The starting design was a nanobody set against a largely helical patch of a DUF4180 domain-containing protein from Cytophagales. Every structure and binding outcome described here was computed, not measured.

Target sequence: MNHSLHNINGQVIAELHANGTIIRDAQQFLEIMMNLPADKMVIHQACIDESFFDLRSGLAGEILQKVVNYSRQLGIVGDFSSYESKSLRDFIRESNKSNTVVFVSTLGDALKRLSA

Starting nanobody: EVQLVESGGGLVQAGGSLRLSCAASGFTVSKYVMGWYRQAPGKQRVVVASITPGGDKDYPDSVKGRFTISRDNAKNTVYLQMNSLKPEDTAVYYCAKYNPGGKSPFHWGQGTQVTVSS

The two are predicted to dock like this:
Amino acid sequence: MNHSLHNINGQVIAELHANGTIIRDAQQFLEIMMNLPADKMVIHQACIDESFFDLRSGLAGEILQKVVNYSRQLGIVGDFSSYESKSLRDFIRESNKSNTVVFVSTLGDALKRLSA
Amino acid sequence: EVQLVESGGGLVQAGGSLRLSCAASGFTVSKYVMGWYRQAPGKQRVVVASITPGGDKDYPDSVKGRFTISRDNAKNTVYLQMNSLKPEDTAVYYCAKYNPGGKSPFHWGQGTQVTVSS
Repeated sequence: MNHSLHNINGQVIAELHANGTIIRDAQQFLEIMMNLPADKMVIHQACIDESFFDLRSGLAGEILQKVVNYSRQLGIVGDFSSYESKSLRDFIRESNKSNTVVFVSTLGDALKRLSA
Repeated sequence: EVQLVESGGGLVQAGGSLRLSCAASGFTVSKYVMGWYRQAPGKQRVVVASITPGGDKDYPDSVKGRFTISRDNAKNTVYLQMNSLKPEDTAVYYCAKYNPGGKSPFHWGQGTQVTVSS
């Protein structure tokens, strides 16, 4: 799996690199996460199937539960401002209250939140 | 000091079974995510089973239904039951303890060889 490693404040964070969507269900996510050489990972919005951002699909809940159950951290870098669903906006706001799963607009912000 | 010692590997015919053991010391296995990984010659080490402190277990599709991870907390030991073995399961199998927040996310055992002959 193509990735870059970032060392920030003595913490190692893996940034996943992909051409297009490679995460279409929670099992694919778990296998990628468990095979990275870091406990903190960053993905870009385009790597994950768009159904993640439709809460009725259940994909976001499943992925966040894997992150929590496996004591990991996840940063999702993208542009979330165009989503009109109130439930999705509320979900992102609540997730951003902690550093376990964060939705941010830049890689730099993801790295800062995951290394705090 | 954390140590993981794998055992139970060997040569087995296709369709056969093996049970791997991972004896742990220096920590309590039930408090950490534990896993089994394998590395075939010339390939990357990849996960084949994981278990969380809460008892959730996960497997990749290639081994799901054939492999089972379990633990015996009284013996501080993690197991991998491997059934219906195939030649493509041939690899060195490693026990892993997950270490959140560190430079190295896993503590590894030394590995045990599993060879499945056709």

Residues are numbered sequentially along each chain, not by an antibody scheme. The binder's V33 in CDR1 and S50, T52 and D58 in CDR2 gathered around target Y70. Binder D58 also formed a salt bridge with target K66, and binder D56 hydrogen-bonded to target N69. The framework met target E31, M34 and N35, while CDR3 lay across the target's loop residues P37 to D39, S71 and R72. Each mutant was compared with the parent, meaning the best design up to that point.

The first mutant, V33Y/Y98E, ranked far worse than the start. Binder V33 had rested on target Y70, and Y98 in CDR3 had lain against target D39, S71 and R72, hydrogen-bonding to the latter two. The mutant could not be placed reliably, so the two edits' effects could not be separated.

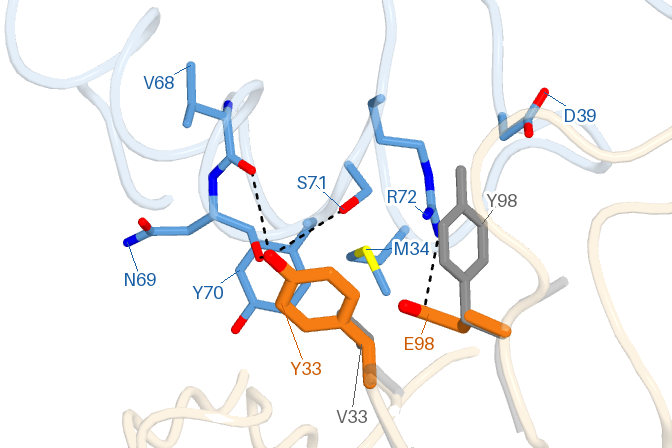
V33Y/Y98E, with old side chains in gray, new ones in orange and target residues, including D39, Y70, S71 and R72, in blue. Each close-up shows one of several predicted models, with close polar atoms joined by dashes; the description keeps to bonds found in a majority of the models.

Y59G, in CDR2, left predicted affinity about the same, and the parent was kept. This position hydrogen-bonded to target Q27 through its backbone, which glycine still did, so the aromatic ring seemed dispensable.

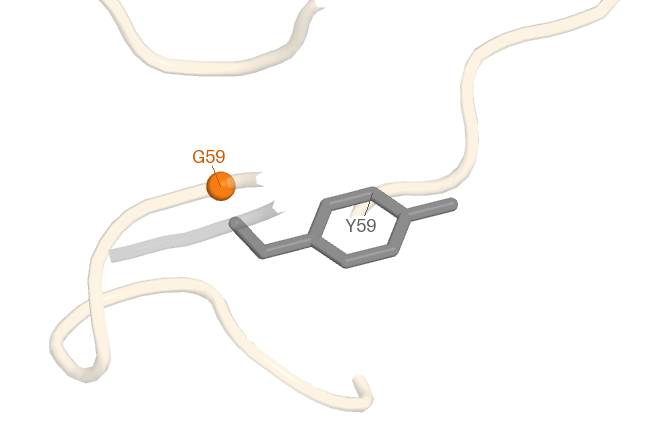
Y59G, with no target residue near enough to draw.

V33I was predicted to weaken binding greatly. Isoleucine still touched target Y70, but binder T52 lost its contact with target N69. One extra carbon may have been enough to disturb a snug fit around the tyrosine.

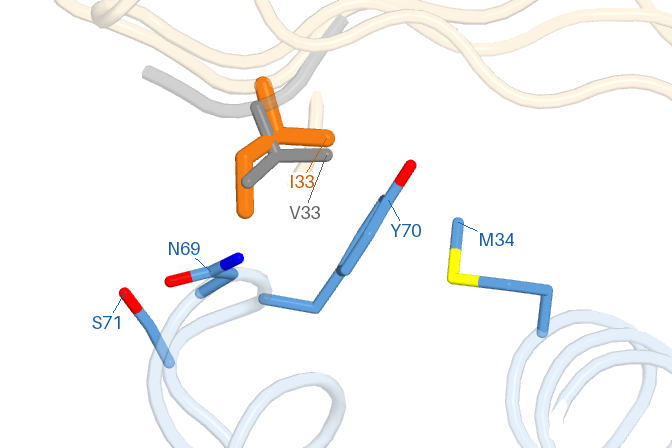
V33I beside target M34, N69, Y70 and S71.

The CDR3 edit F106V ranked about level with the parent and was not adopted. Phenylalanine had only grazed target M34, L36 and R72, and valine made no lasting contact. Binder Y98 also lost its hydrogen bond to the backbone of target S71, at little apparent cost.

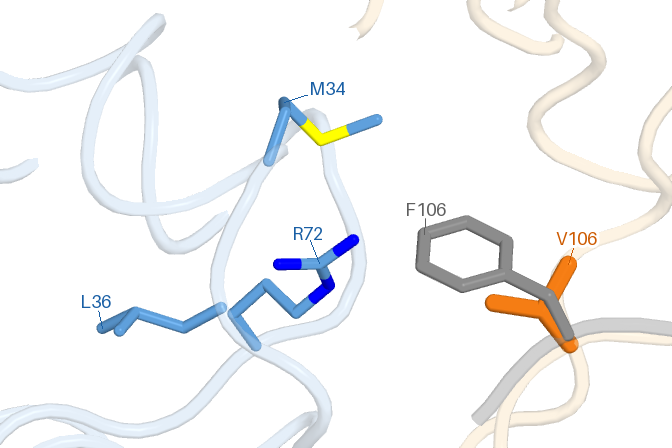
F106V with target M34, L36 and R72.

With Y59S, the ranking was essentially unchanged, and the parent stayed. The backbone hydrogen bond to target Q27 survived again, illustrating how a main-chain contact can tolerate very different side chains.

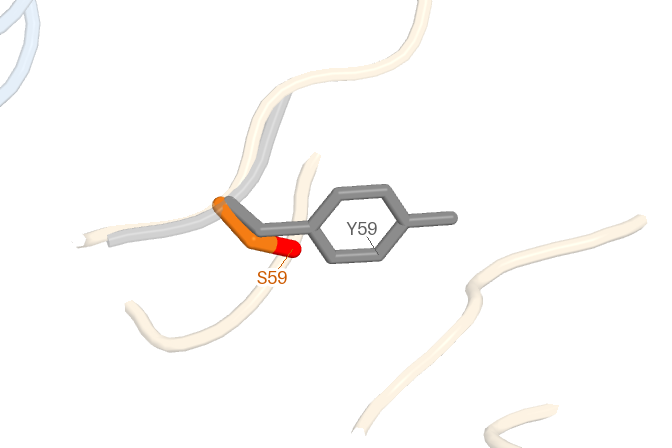
Y59S, with no target residue within drawing range.

N99D, in CDR3, ranked lower. Neither side chain held a steady contact with the target, but neighbouring binder Y98 lost both its packing and its hydrogen bond with target S71. The new charge may have acted indirectly, by shifting the loop.

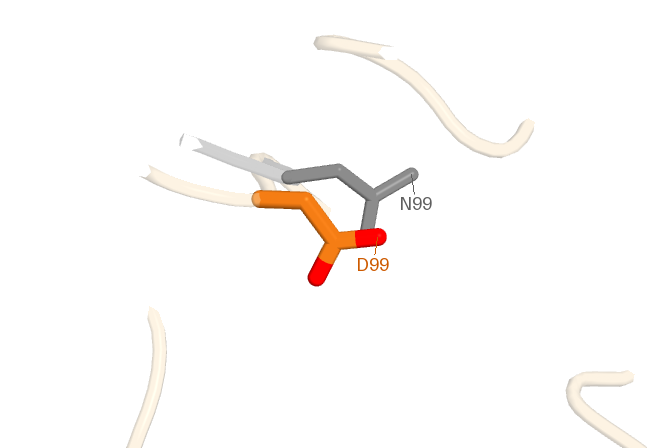
N99D, with no target residue close enough to appear.

For Y98E/F106Q, predicted affinity was far lower. No dependable pose emerged to show what replaced the tyrosine's contacts with target D39, S71 and R72. Both mutants carrying Y98E fared this way, perhaps because glutamate was unwelcome near the acidic target D39, but that edit was never tested alone.

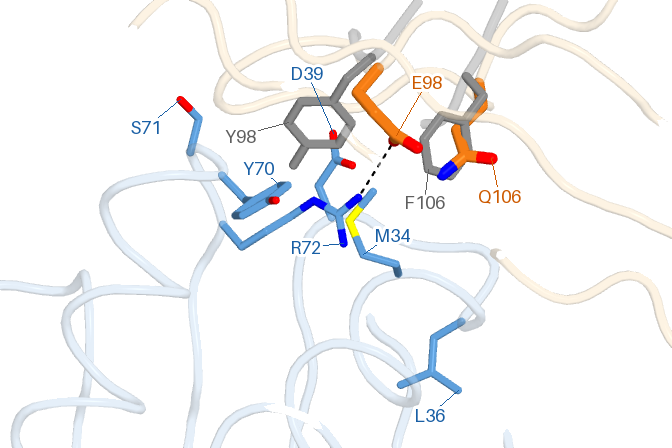
Y98E/F106Q among target M34, L36, D39, Y70, S71 and R72.

T52S was predicted to diminish binding sharply. Threonine had sat against target N69 and Y70, whereas serine only brushed them. In this parent, threonine's methyl group apparently supplied packing that mattered.

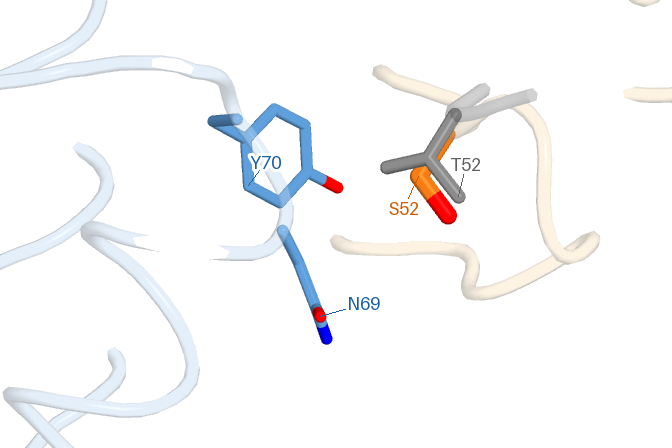
T52S next to target N69 and Y70.

S50I ranked worse. Isoleucine made contact with target M34 and Y70 but lacked the hydroxyl that had hydrogen-bonded to the tyrosine. Binder D61 and K64 gained hydrogen bonds to target E31 and Q27, respectively, though the first pairing also brought two negative charges together. That repulsion or the lost hydroxyl may have outweighed the gains.

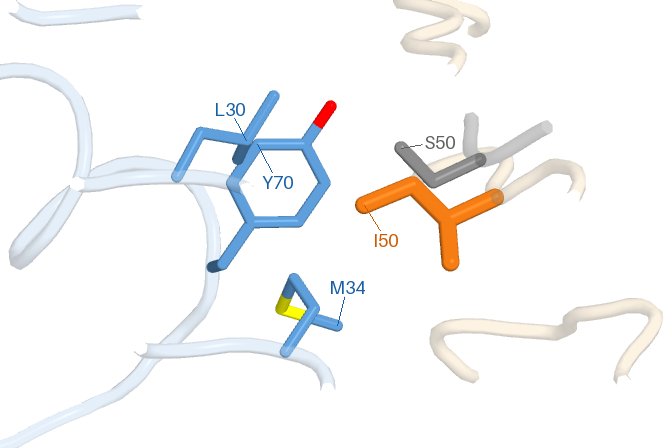
S50I with target L30, M34 and Y70.

D58M was predicted to strengthen binding, and this mutant became the parent. Aspartate had touched target L30, paired with target K66 and hydrogen-bonded to target Y70. Methionine gave up both polar links and lay against L30 and M34 on the target's helix. A flexible, nonpolar side chain plausibly suited that greasy surface better, since burying a charge means stripping away its water. The gain came even though binder S50 and T52 each lost some packing and binder D61 approached the like-charged target E31.

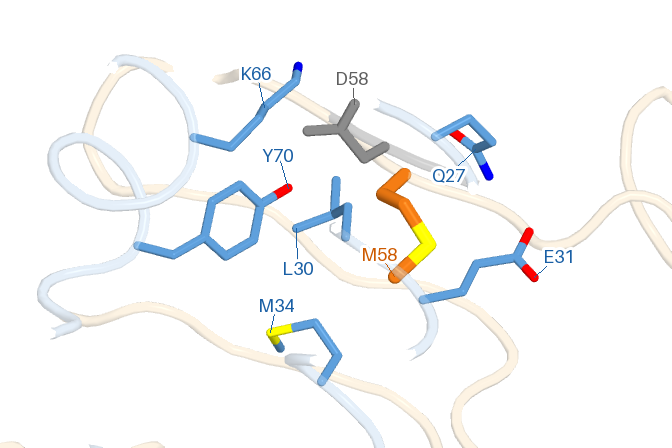
D58M amid target Q27, L30, E31, M34, K66 and Y70.

Against the new parent, V33I/K57T ranked lower. Isoleucine again kept the contact with target Y70, while the CDR2 edit K57T removed a faint touch on the same residue. V33I was the likelier cause, given its earlier result alone, though K57T was not isolated.

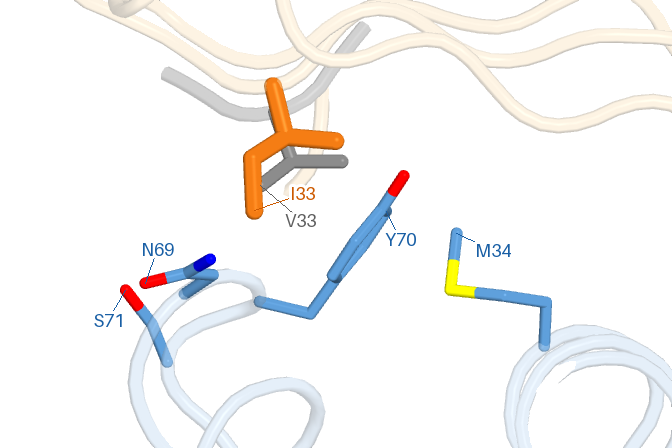
The V33I edit near target M34, N69, Y70 and S71.

D56N/M58D was predicted to diminish binding. In the parent, binder D56 had taken over the salt bridge with target K66, and neutral asparagine merely skimmed target N69 and Y70. Restoring aspartate at binder position 58 recovered its old polar links but sacrificed the contact with target M34. Either edit could have contributed.

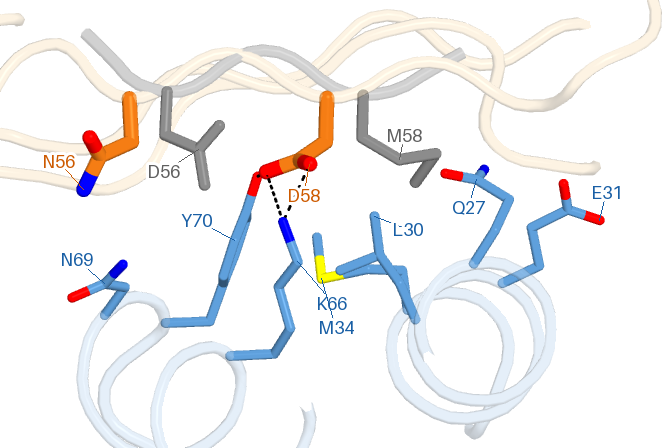
D56N/M58D with target residues including L30, M34, K66, N69 and Y70.

D56I ranked far worse. It replaced the carboxylate paired with target K66 by a branched, nonpolar side chain, and the modelled complex was too uncertain for new contacts to be read.

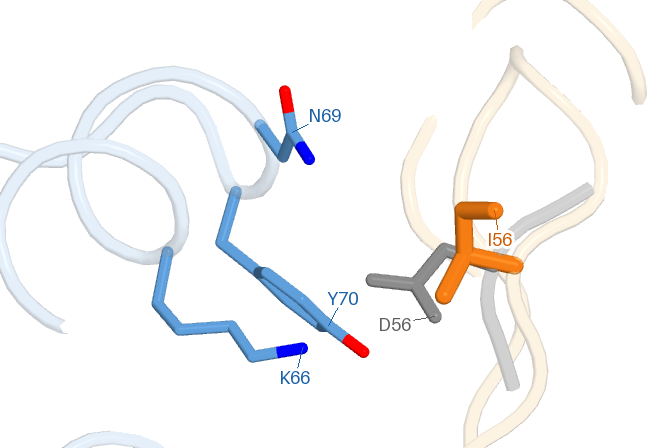
D56I laid onto the parent's pose, with target K66, N69 and Y70.

Predicted affinity was lower with T52L. Leucine leaned on target Y70 as threonine had, while binder Y98 lost its packing against target S71. The larger side chain may have nudged the binder, but the local contacts offered no clear explanation.

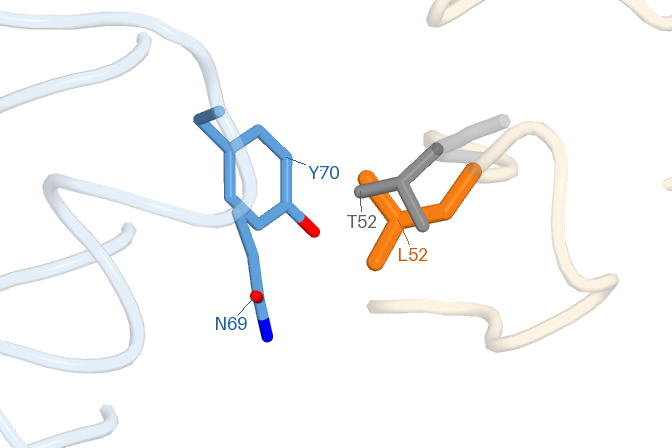
T52L beside target N69 and Y70.

D56N on its own was predicted to weaken binding. The salt bridge with target K66 gave way to glancing contact with target N69 and Y70. Because asparagine has nearly the shape of aspartate, this comparison pointed to the charge as the useful feature.

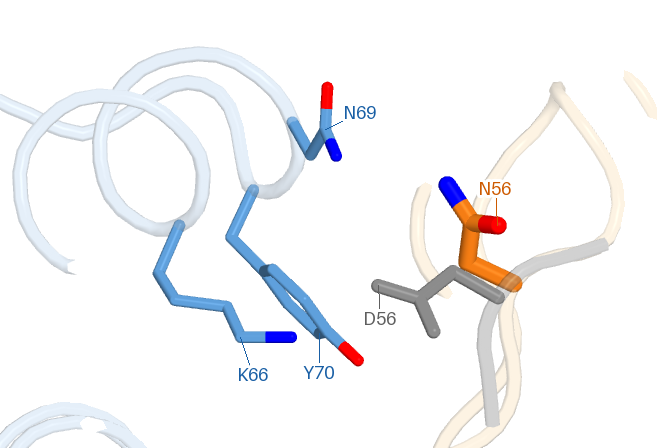
D56N with target K66, N69 and Y70.

The D56F mutant ranked far lower. Phenylalanine could form no salt bridge with target K66, and no trustworthy pose was found. Together, the edits at binder position 56 suggested that losing the charge was costly, and that putting nonpolar bulk in its place was costlier still.

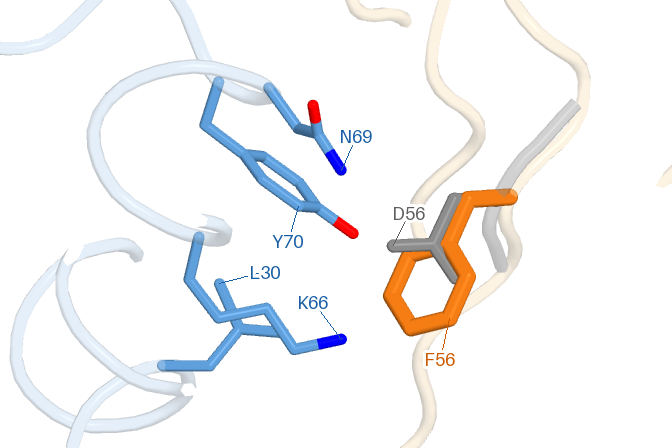
D56F superimposed on the parent's pose, with target L30, K66, N69 and Y70.

P100H, in CDR3, was predicted to boost binding and was carried forward alongside D58M. Proline had scarcely reached target D39 and S71, whereas histidine settled against that serine and hydrogen-bonded to it. The backbone of binder N99 gained a hydrogen bond to target R72, and binder Y98 traded its packing on target D39 and its bond to target S71 for contact with target M34. Binder M58 now reached target E31, which was no longer close to binder D61. Both the polar ring and release from proline's rigid backbone may have helped.

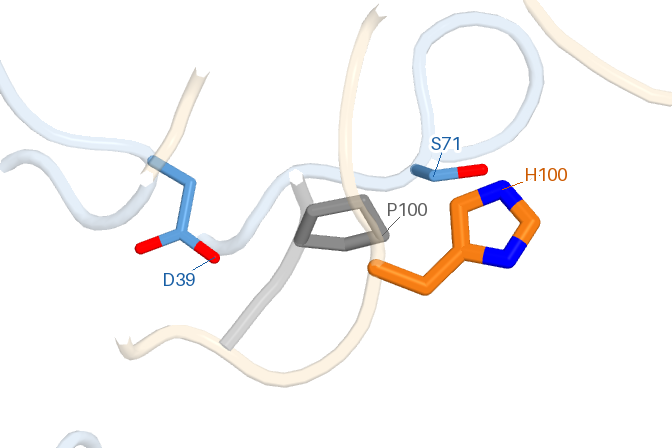
P100H next to target D39 and S71.

T52S/Y98R ranked higher, and both edits passed into the parent. Where tyrosine had rested on target M34, Y70 and R72, arginine hydrogen-bonded to the backbone of target M34, L36 and A38. Its guanidinium group can donate to several carbonyls at once, which may have outweighed the nearby positive charge of target R72. Serine kept position 52 against target Y70. Binder D56 gained hydrogen bonds to that tyrosine and renewed its salt bridge with target K66, while binder S50 lost its bond to the tyrosine. Since T52S alone had fared badly in an earlier parent, it is tempting to credit arginine, but no mutant isolated it.

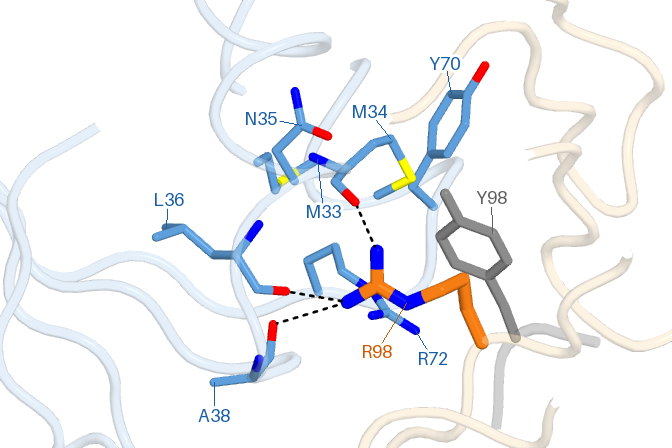
The Y98R edit among target residues including M34, L36, A38 and R72.

S52F was predicted to weaken binding severely. Phenylalanine reached target M34 as well as Y70, but binder V33 came away from target Y70, and binder V47 and S50 from target M34. The ring seemed to win its contacts by displacing its neighbours, and new hydrogen bonds from binder Q44 and D61 did not rescue the mutant.

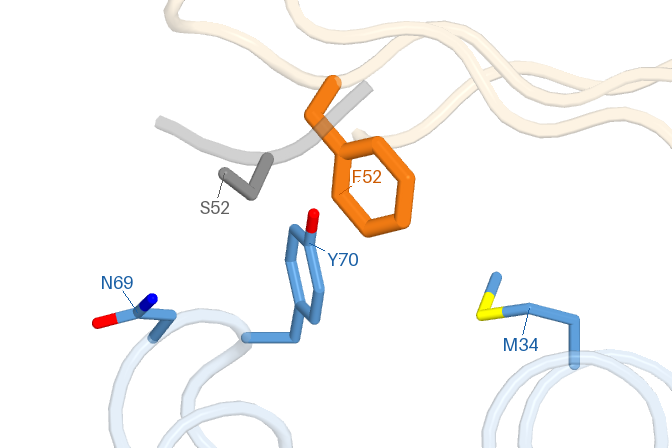
S52F with target M34, N69 and Y70.

The best design overall carried T52S/D58M/Y98R/P100H. It ranked far better than the start, and its interface was predicted with confidence.

Final nanobody: EVQLVESGGGLVQAGGSLRLSCAASGFTVSKYVMGWYRQAPGKQRVVVASISPGGDKMYPDSVKGRFTISRDNAKNTVYLQMNSLKPEDTAVYYCAKRNHGGKSPFHWGQGTQVTVSS

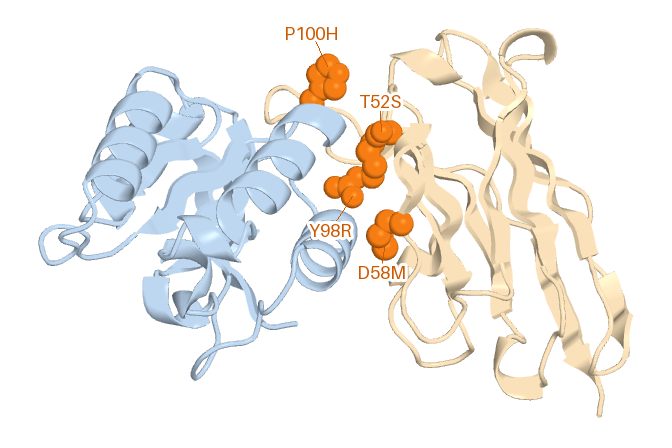
The whole final complex, with the target in pale blue, the binder in pale orange and side chains that differ from the start as orange spheres.

For this target, the predictions favor compact binder side chains around target Y70: valine at 33, serine at 50 and a small residue at 52. Larger replacements ranked lower at all three, and serine at 52 was favored only together with Y98R in a later parent. Elsewhere in CDR2, they favor methionine at 58 against the nonpolar target L30 and M34, and aspartate at 56 to pair with target K66. In CDR3, they favor histidine at 100 beside target D39 and S71, and they support arginine at 98, in combination with T52S, as a donor to the target's backbone. Binder Y37 and V47 held target M34 and N35 in both the starting and final models, while positions 59 and 106 tolerated smaller side chains. The predictions argue against extra bulk around target Y70, an uncharged residue at binder position 56, and an acidic one at 99 or, less certainly, at 98.